The target is an Rrf2 family transcriptional regulator, with this sequence: MLSKKTRYAIKALTKLAKEFQKGPILISDISKTERIPQKFLEAILLELKNAGILNSKKGKGGGYYLIKKPEEVDLANIIRLFDGAIALLPCVSIKYYERCDECVDEALCGFRDIIREVRDNTLKILKESTLQDIIQREDSLKA

The starting design is a minibinder of 69 residues: GDEEEEREFFELIWDLVQRVPDGEYERWDEENREWVARYIQEFLDDDPGLSEEQKERFREILEELRRLR

Structure prediction before any mutation:
Amino acid sequence: MLSKKTRYAIKALTKLAKEFQKGPILISDISKTERIPQKFLEAILLELKNAGILNSKKGKGGGYYLIKKPEEVDLANIIRLFDGAIALLPCVSIKYYERCDECVDEALCGFRDIIREVRDNTLKILKESTLQDIIQREDSLKA
Amino acid sequence: GDEEEEREFFELIWDLVQRVPDGEYERWDEENREWVARYIQEFLDDDPGLSEEQKERFREILEELRRLR
Repeated sequence: MLSKKTRYAIKALTKLAKEFQKGPILISDISKTERIPQKFLEAILLELKNAGILNSKKGKGGGYYLIKKPEEVDLANIIRLFDGAIALLPCVSIKYYERCDECVDEALCGFRDIIREVRDNTLKILKESTLQDIIQREDSLKA
Repeated sequence: GDEEEEREFFELIWDLVQRVPDGEYERWDEENREWVARYIQEFLDDDPGLSEEQKERFREILEELRRLR
């Protein structure tokens, strides 16, 4: 399940993507529009800035803006940044592997093999889905 | 918020400062160093169940953030 911080990050990034190259957006405007507590947003935006996804501009007329194009920012990257592993079980995590306590033989575990396939397909979809795709889906739902 | 929201915010701050290599705080805007330092100080003052290792690490980070002012 996605954490609250990841859901907030995706909402903030989608807002910034809709305003791509239209000038910086104030954190207070993002907080109000997306209904994200400002303290969470401060930390989330700094993490994204550290990751090179967005930047900020000081002073009057300042705020936050995407550096990367919306079509270059995939959901798998965002989810990993804030939630880490994209896995259903520890024993199928690529980055945070842990052996299941119940597992007798992982190599022959049919359940683990099914869950690994689910993880792989989930990861594929998330890697192929970008902020631009979110915008396009929202536009289609409004039509 | 509630206890879960406070825990998620703590984890967000903790991850933020742990993922930045030593010395990279100089690249942050002064405003960002200031509010992060404020939250770290609040965690140390209010002690929401911090381990001694977490307290020690936060004190080190806080000292560095304040040195860069």

The site is mostly helical. On the target, Phe40, Ala43, Ile44, Leu46 and Phe82 offer nonpolar surface. Around them lie the basic Lys4, Lys5, Lys39, Lys49 and Lys58, the acidic Glu42 and Glu47, and the polar Asn50. The binder meets this surface with its first helix, which supplies Glu5, Glu8, Phe9, Glu11, Leu12, Leu16 and Arg19; a loop, which supplies Trp28 and Asp29; and its second helix, which supplies Asn32 and Trp35.

All structures and binding outcomes here are computational estimates, and none has been measured. Each candidate carries replacements in the binder and is compared with the parent, the best design up to that point.

## Candidate 1: F9L and F10L

With F9L and F10L together, the binder is predicted to bind more weakly. Leu9, in the first helix, rests against the target's Lys39 and Phe40 as Phe9 does, while position 10 has no consistent contact in either form. The binder's Glu8 loses its hydrogen bonds to the target backbone, and new polar contacts, including a salt bridge from Glu8 to the target's Lys4, do not make up the difference. Leucine may cover Phe40 less well than an aromatic ring, but either replacement could be responsible.

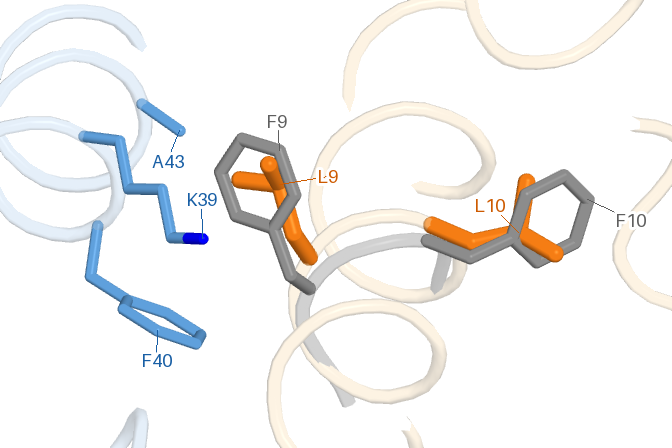
F9L and F10L, with old side chains in gray, new ones in orange, and the target's Lys39, Phe40 and Ala43 in blue. Throughout, dashed lines are the polar contacts of just the one model drawn; only those that persist from model to model count as bonds in the text.

## Candidate 2: N32K

N32K is strongly disfavored by the calculation. In the parent, Asn32 of the second helix lies against the target's Leu46; with lysine there, no reliable complex emerges. The target's Lys49 is nearby, so repulsion between positive charges is a plausible cause.

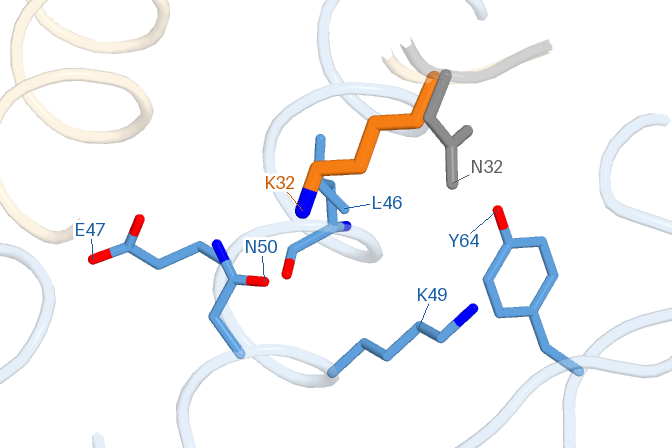
N32K overlaid on the parent's pose, with the target's Leu46, Glu47, Lys49, Asn50 and Tyr64.

## Candidate 3: F9I and R19I

The pair F9I and R19I is far inferior by the score, and the binder's placement becomes uncertain. The parent's Arg19, in the first helix, forms a salt bridge with the target's Glu47 and a hydrogen bond to the backbone of Leu81. An isoleucine side chain can do neither. The ring of Phe9 is removed at the same time, so the loss cannot be assigned to one position.

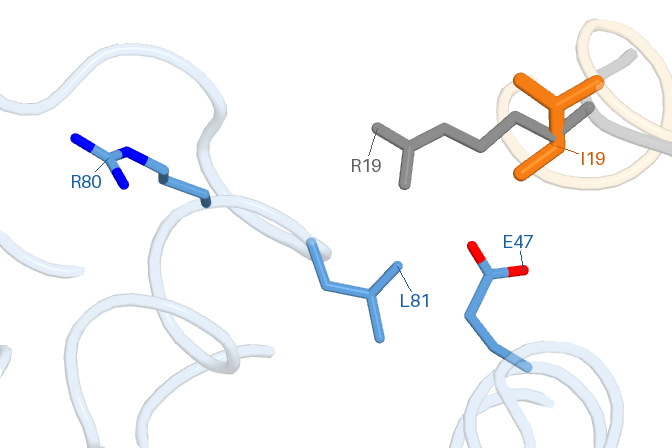
R19I superimposed on the parent's pose, beside the target's Glu47, Arg80 and Leu81.

## Candidate 4: L16E and W28D

Combining L16E with W28D gives a binder predicted to bind much more weakly, with no dependable pose. In the parent, Leu16 of the first helix and Trp28 of the loop both touch the target's Leu46. Leu16 also meets Glu47, and Trp28 hydrogen-bonds to Asn50. The replacements probably strip Leu46 of nonpolar cover while bringing a negative charge close to Glu47, though their effects are not separated.

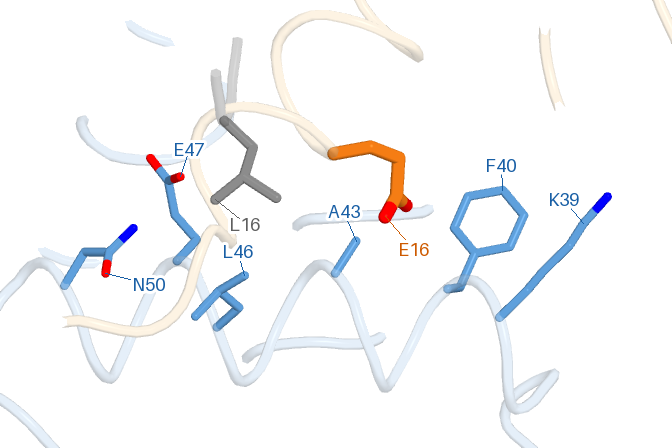
L16E overlaid on the parent's pose, with the target's Lys39, Phe40, Ala43, Leu46, Glu47 and Asn50.

## Candidate 5: E5A

The calculation heavily disfavors E5A. Glu5, near the start of the first helix, leans on the target's Phe40 in the parent, and the alanine variant cannot be placed with confidence. That modest contact hardly explains so large a change. Alanine also removes a negative charge near the target's Lys4, which may contribute.

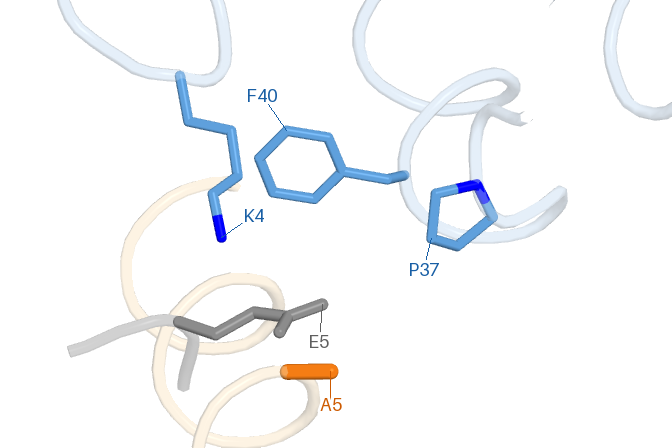
E5A, with the target's Lys4, Pro37 and Phe40.

## Candidate 6: E5D

E5D leaves the predicted binding about the same. The shorter aspartate gives up the contact with the target's Phe40 and forms a salt bridge with Lys4, while the binder's Glu8 loses its hydrogen bond to the backbone of the target's Lys5. Set beside the alanine result, this suggests that an acidic group matters more at position 5 than chain length. The parent keeps Glu5.

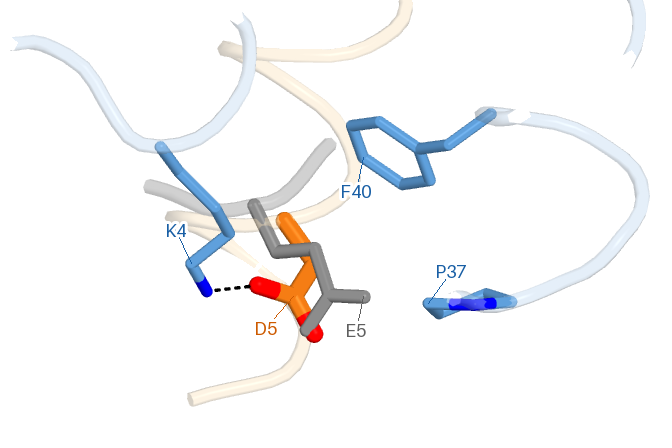
E5D beside the target's Lys4, Pro37 and Phe40.

## Candidate 7: L16F

L16F is inferior by the score. Phe16 touches the target's Leu46 and Glu47 just as leucine does, but contacts shift along the first helix. Glu8 trades its backbone hydrogen bonds for a salt bridge with the target's Lys4. The target's Lys5 pairs with the binder's Asp15 instead of Glu11, and comes close to the like-charged Arg19. The larger ring appears to disturb the seating of the helix without finding a new partner.

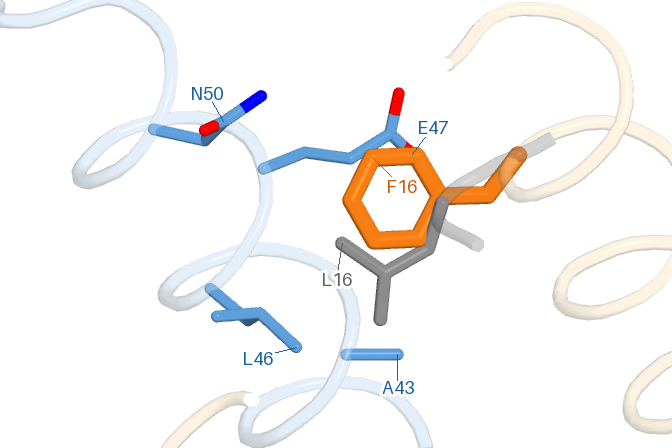
L16F, with the target's Ala43, Leu46, Glu47 and Asn50.

## Candidate 8: E8R

With E8R, predicted binding is much weaker and no trustworthy pose remains. The parent's Glu8 accepts hydrogen bonds from the backbone of the target's Lys4 and Lys5, and lies against Lys4 and Phe40. A carboxylate suits exposed backbone NH groups, particularly between basic side chains. Arginine cannot accept these bonds, and its positive charge is probably repelled.

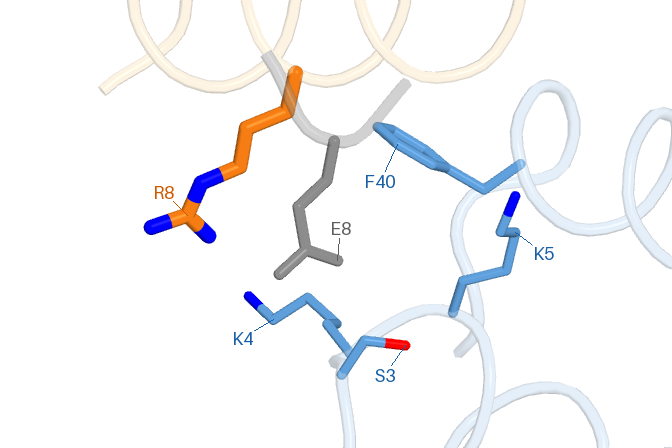
E8R near the target's Ser3, Lys4, Lys5 and Phe40.

## Candidate 9: L16I

L16I is disfavored by the calculation. Ile16 keeps the contact with the target's Glu47 but touches Ala43 in place of Leu46. Elsewhere, the binder's Leu12 loses the target's Ile44, and its Asp29 loses Lys58. Isoleucine branches closer to the backbone than leucine, and in this parent that shape seems to fit less well.

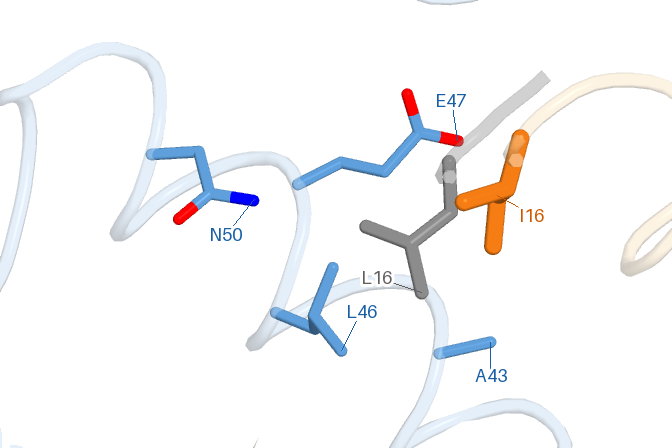
L16I, with the target's Ala43, Leu46, Glu47 and Asn50.

## Candidate 10: F9L and Y25F

The binder carrying F9L and Y25F is predicted to bind more weakly. Leu9 retains the contacts of Phe9 with the target's Lys39 and Phe40, and loop position 25 has no lasting contact before or after. The binder's Glu8 loses its hydrogen bond to the backbone of the target's Lys5. The resemblance to candidate 1 points toward a preference for phenylalanine at position 9, although neither candidate tests F9L alone.

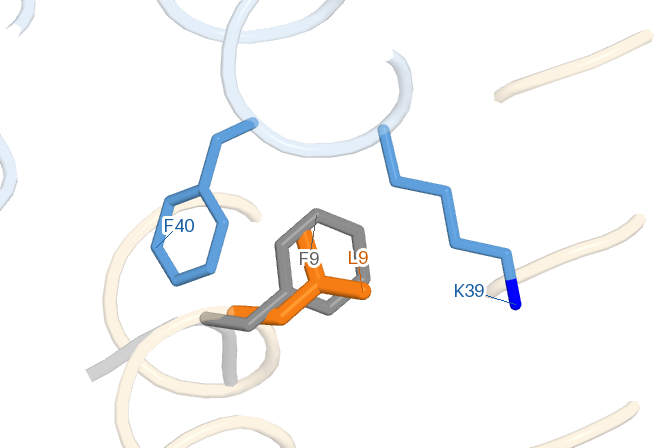
F9L against the target's Lys39 and Phe40.

## Candidate 11: E11A and L12Q

E11A with L12Q is far inferior by the score and yields no convincing complex. In the parent's first helix, Glu11 forms a salt bridge with the target's Lys5, and Leu12 nestles among Lys5, Phe40, Ala43, Ile44 and Phe82. Burying a polar glutamine in this largely nonpolar patch is likely to be costly, but the lost salt bridge could also contribute.

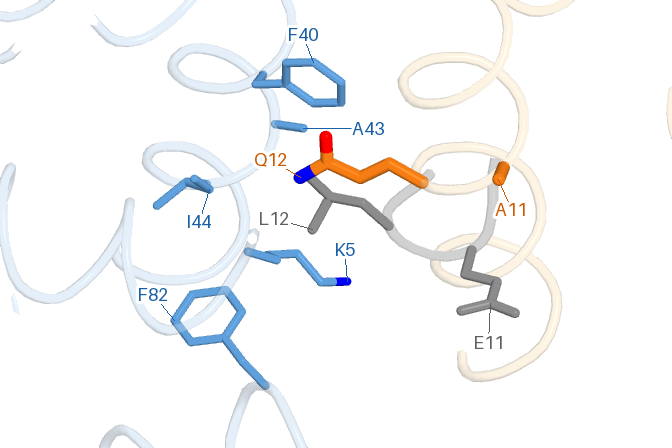
L12Q and E11A, with the target's Lys5, Phe40, Ala43, Ile44 and Phe82.

## Candidate 12: E11R

The calculation neither favors nor disfavors E11R appreciably. Arg11 only grazes the target's Lys5, which forms a salt bridge with the binder's Asp15 instead. Glu8 loses its backbone hydrogen bonds and Leu12 its contact with the target's Phe82, while Arg19 settles against Glu47. Asp15 may be compensating for the charge reversal. Glu11 stays in the parent but appears dispensable, which makes L12Q the likelier cause of the preceding result.

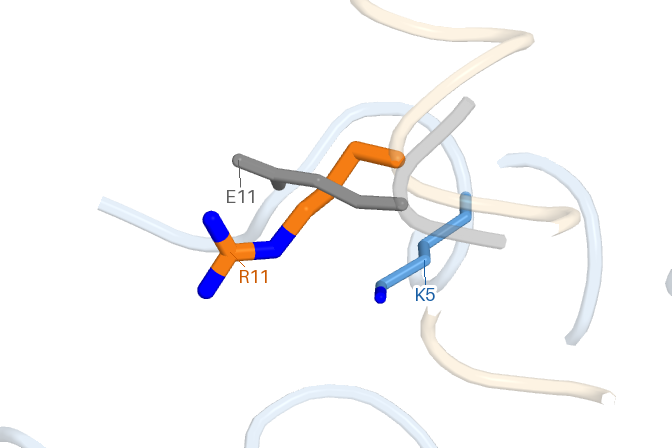
E11R beside the target's Lys5.

## Candidate 13: E8Y and R19L

Together, E8Y and R19L are strongly disfavored, and the calculation finds no reliable placement. Tyrosine removes the carboxylate that meets the backbone of the target's Lys4 and Lys5. Leucine removes the positive group that engages Glu47 and the backbone of Leu81. The first helix thus loses polar anchors at both ends of its contact surface, and either loss might be enough.

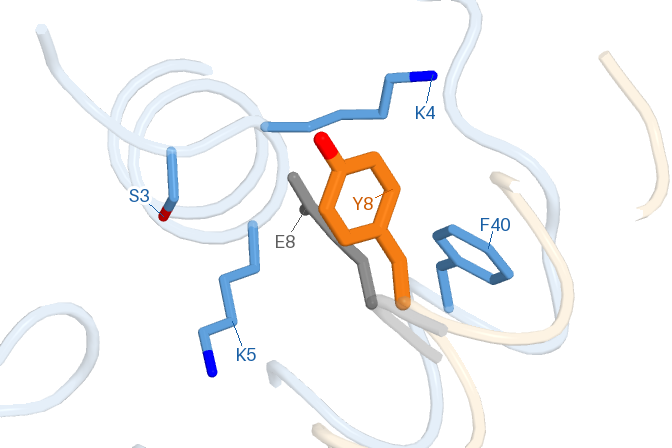
E8Y, with the target's Ser3, Lys4, Lys5 and Phe40.

## Candidate 14: L16I and N32D

With L16I and N32D, the binder is predicted to bind more tightly. Asp32 preserves the contact of asparagine with the target's Leu46 and adds a salt bridge to Lys49. Ile16 keeps the contacts of leucine with Leu46 and Glu47 and also reaches Ala43.

This candidate differs from the disfavored candidate 9 only by N32D, so the aspartate accounts for the turnaround. Attraction to Lys49 is the likely reason, and it agrees with the poor result for lysine at position 32. Whether isoleucine is preferable to leucine once Asp32 is present remains untested. Both replacements pass into the new parent.

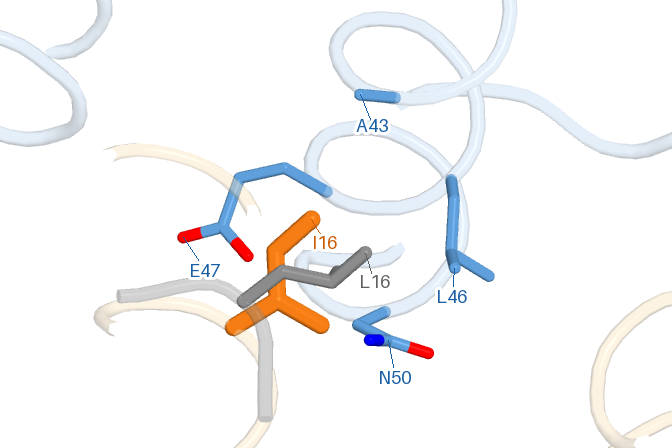
L16I among the target's Ala43, Leu46, Glu47 and Asn50.

## Candidate 15: W35M

W35M is far superior by the score. In the current parent, Trp35 of the second helix hydrogen-bonds to the target's Glu42 and lies against Glu42 and Ala43. Met35 gives up the hydrogen bond and rests on Glu42 and Leu46. The binder's Arg38 now forms a salt bridge with Glu42 and its Tyr39 a hydrogen bond, although Leu12 loses contact with the target's Phe40.

A slim, flexible methionine probably covers Leu46 while leaving room for these polar neighbors to reach Glu42. This candidate becomes the parent, carrying L16I, N32D and W35M.

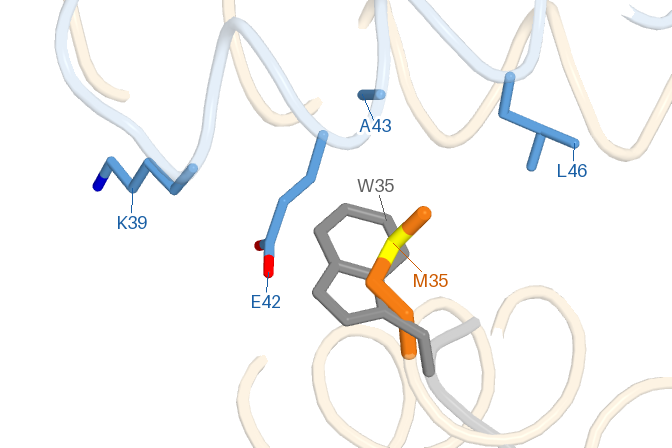
W35M, with the target's Lys39, Glu42, Ala43 and Leu46.

## Candidate 16: W28I and M35R

The combination of W28I and M35R is predicted to bind far more weakly. Ile28 makes no persistent contact, whereas Trp28 covers the target's Leu46 and hydrogen-bonds to Asn50. Arg35 touches Glu42 without forming a salt bridge and no longer meets Leu46. Both replacements therefore withdraw from Leu46, a plausible shared cause. The binder's Leu12, Ile16 and Asp29 also lose contacts, and new ones from its Glu4 and Glu5 do not compensate.

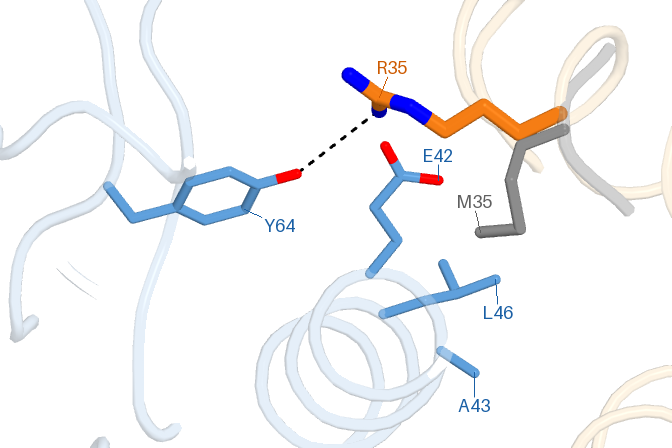
M35R, with the target's Glu42, Ala43, Leu46 and Tyr64.

## Candidate 17: E8K and M35A

E8K with M35A is heavily disfavored by the calculation. Lys8 still touches the target's Phe40, but loses the backbone hydrogen bonds and places a positive charge next to Lys4. Ala35 scarcely reaches Glu42 and leaves Leu46. The binder's Leu12 also loses the target's Lys5 and Phe82, while Asp15 gains a salt bridge to Lys5. The result is consistent with that for E8R, though the shortened side chain at position 35 may share the cost.

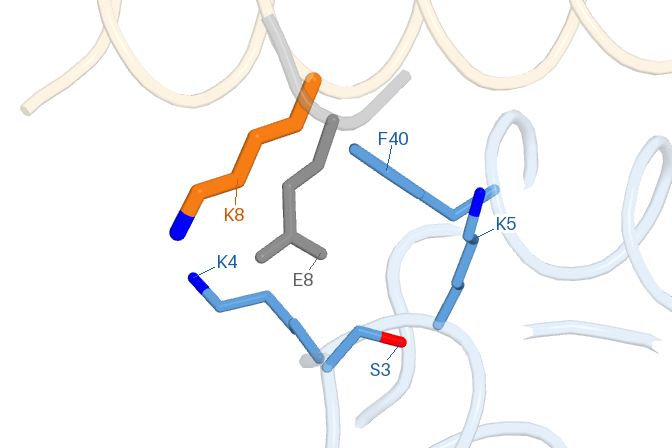
E8K near the target's Ser3, Lys4, Lys5 and Phe40.

## The resulting design

Candidate 15, with L16I, N32D and W35M, is the best overall. It is predicted to bind much more tightly than the starting design, and its interface is modelled with confidence.

Its sequence is: GDEEEEREFFELIWDIVQRVPDGEYERWDEEDREMVARYIQEFLDDDPGLSEEQKERFREILEELRRLR

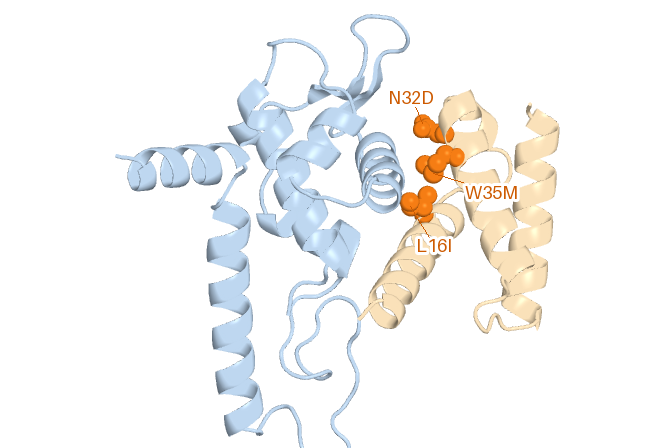
The final complex, with the target in pale blue, the binder in pale orange, and side chains that differ from the start as orange spheres.

For this target, the predictions favor nonpolar packing bordered by complementary charges. On the binder's first helix, they favor glutamate or aspartate at position 5 and glutamate at position 8, facing the target's Lys4 and Lys5. Phe9 against the target's Phe40, Leu12 against Ala43 and Phe82, and Arg19 paired with Glu47 appear worth keeping, though the evidence comes from paired replacements. Position 16 suits an aliphatic side chain, with isoleucine succeeding only alongside Asp32. Position 11 tolerates even a charge reversal.

In the loop and second helix, the predictions favor covering the target's Leu46 and satisfying the polar residues around it. The binder's Trp28 meets Asn50, Asp29 and Asp32 pair with Lys49, and Met35 rests on Leu46 while Arg38 and Tyr39 engage Glu42.

The predictions argue against positive charge at binder positions 8 and 32, alanine at 5, and bulky aromatic rings at 16 and 35. With less certainty, they also disfavor polar side chains at 12 and 16, and replacements at 28 or 35 that uncover the target's Leu46.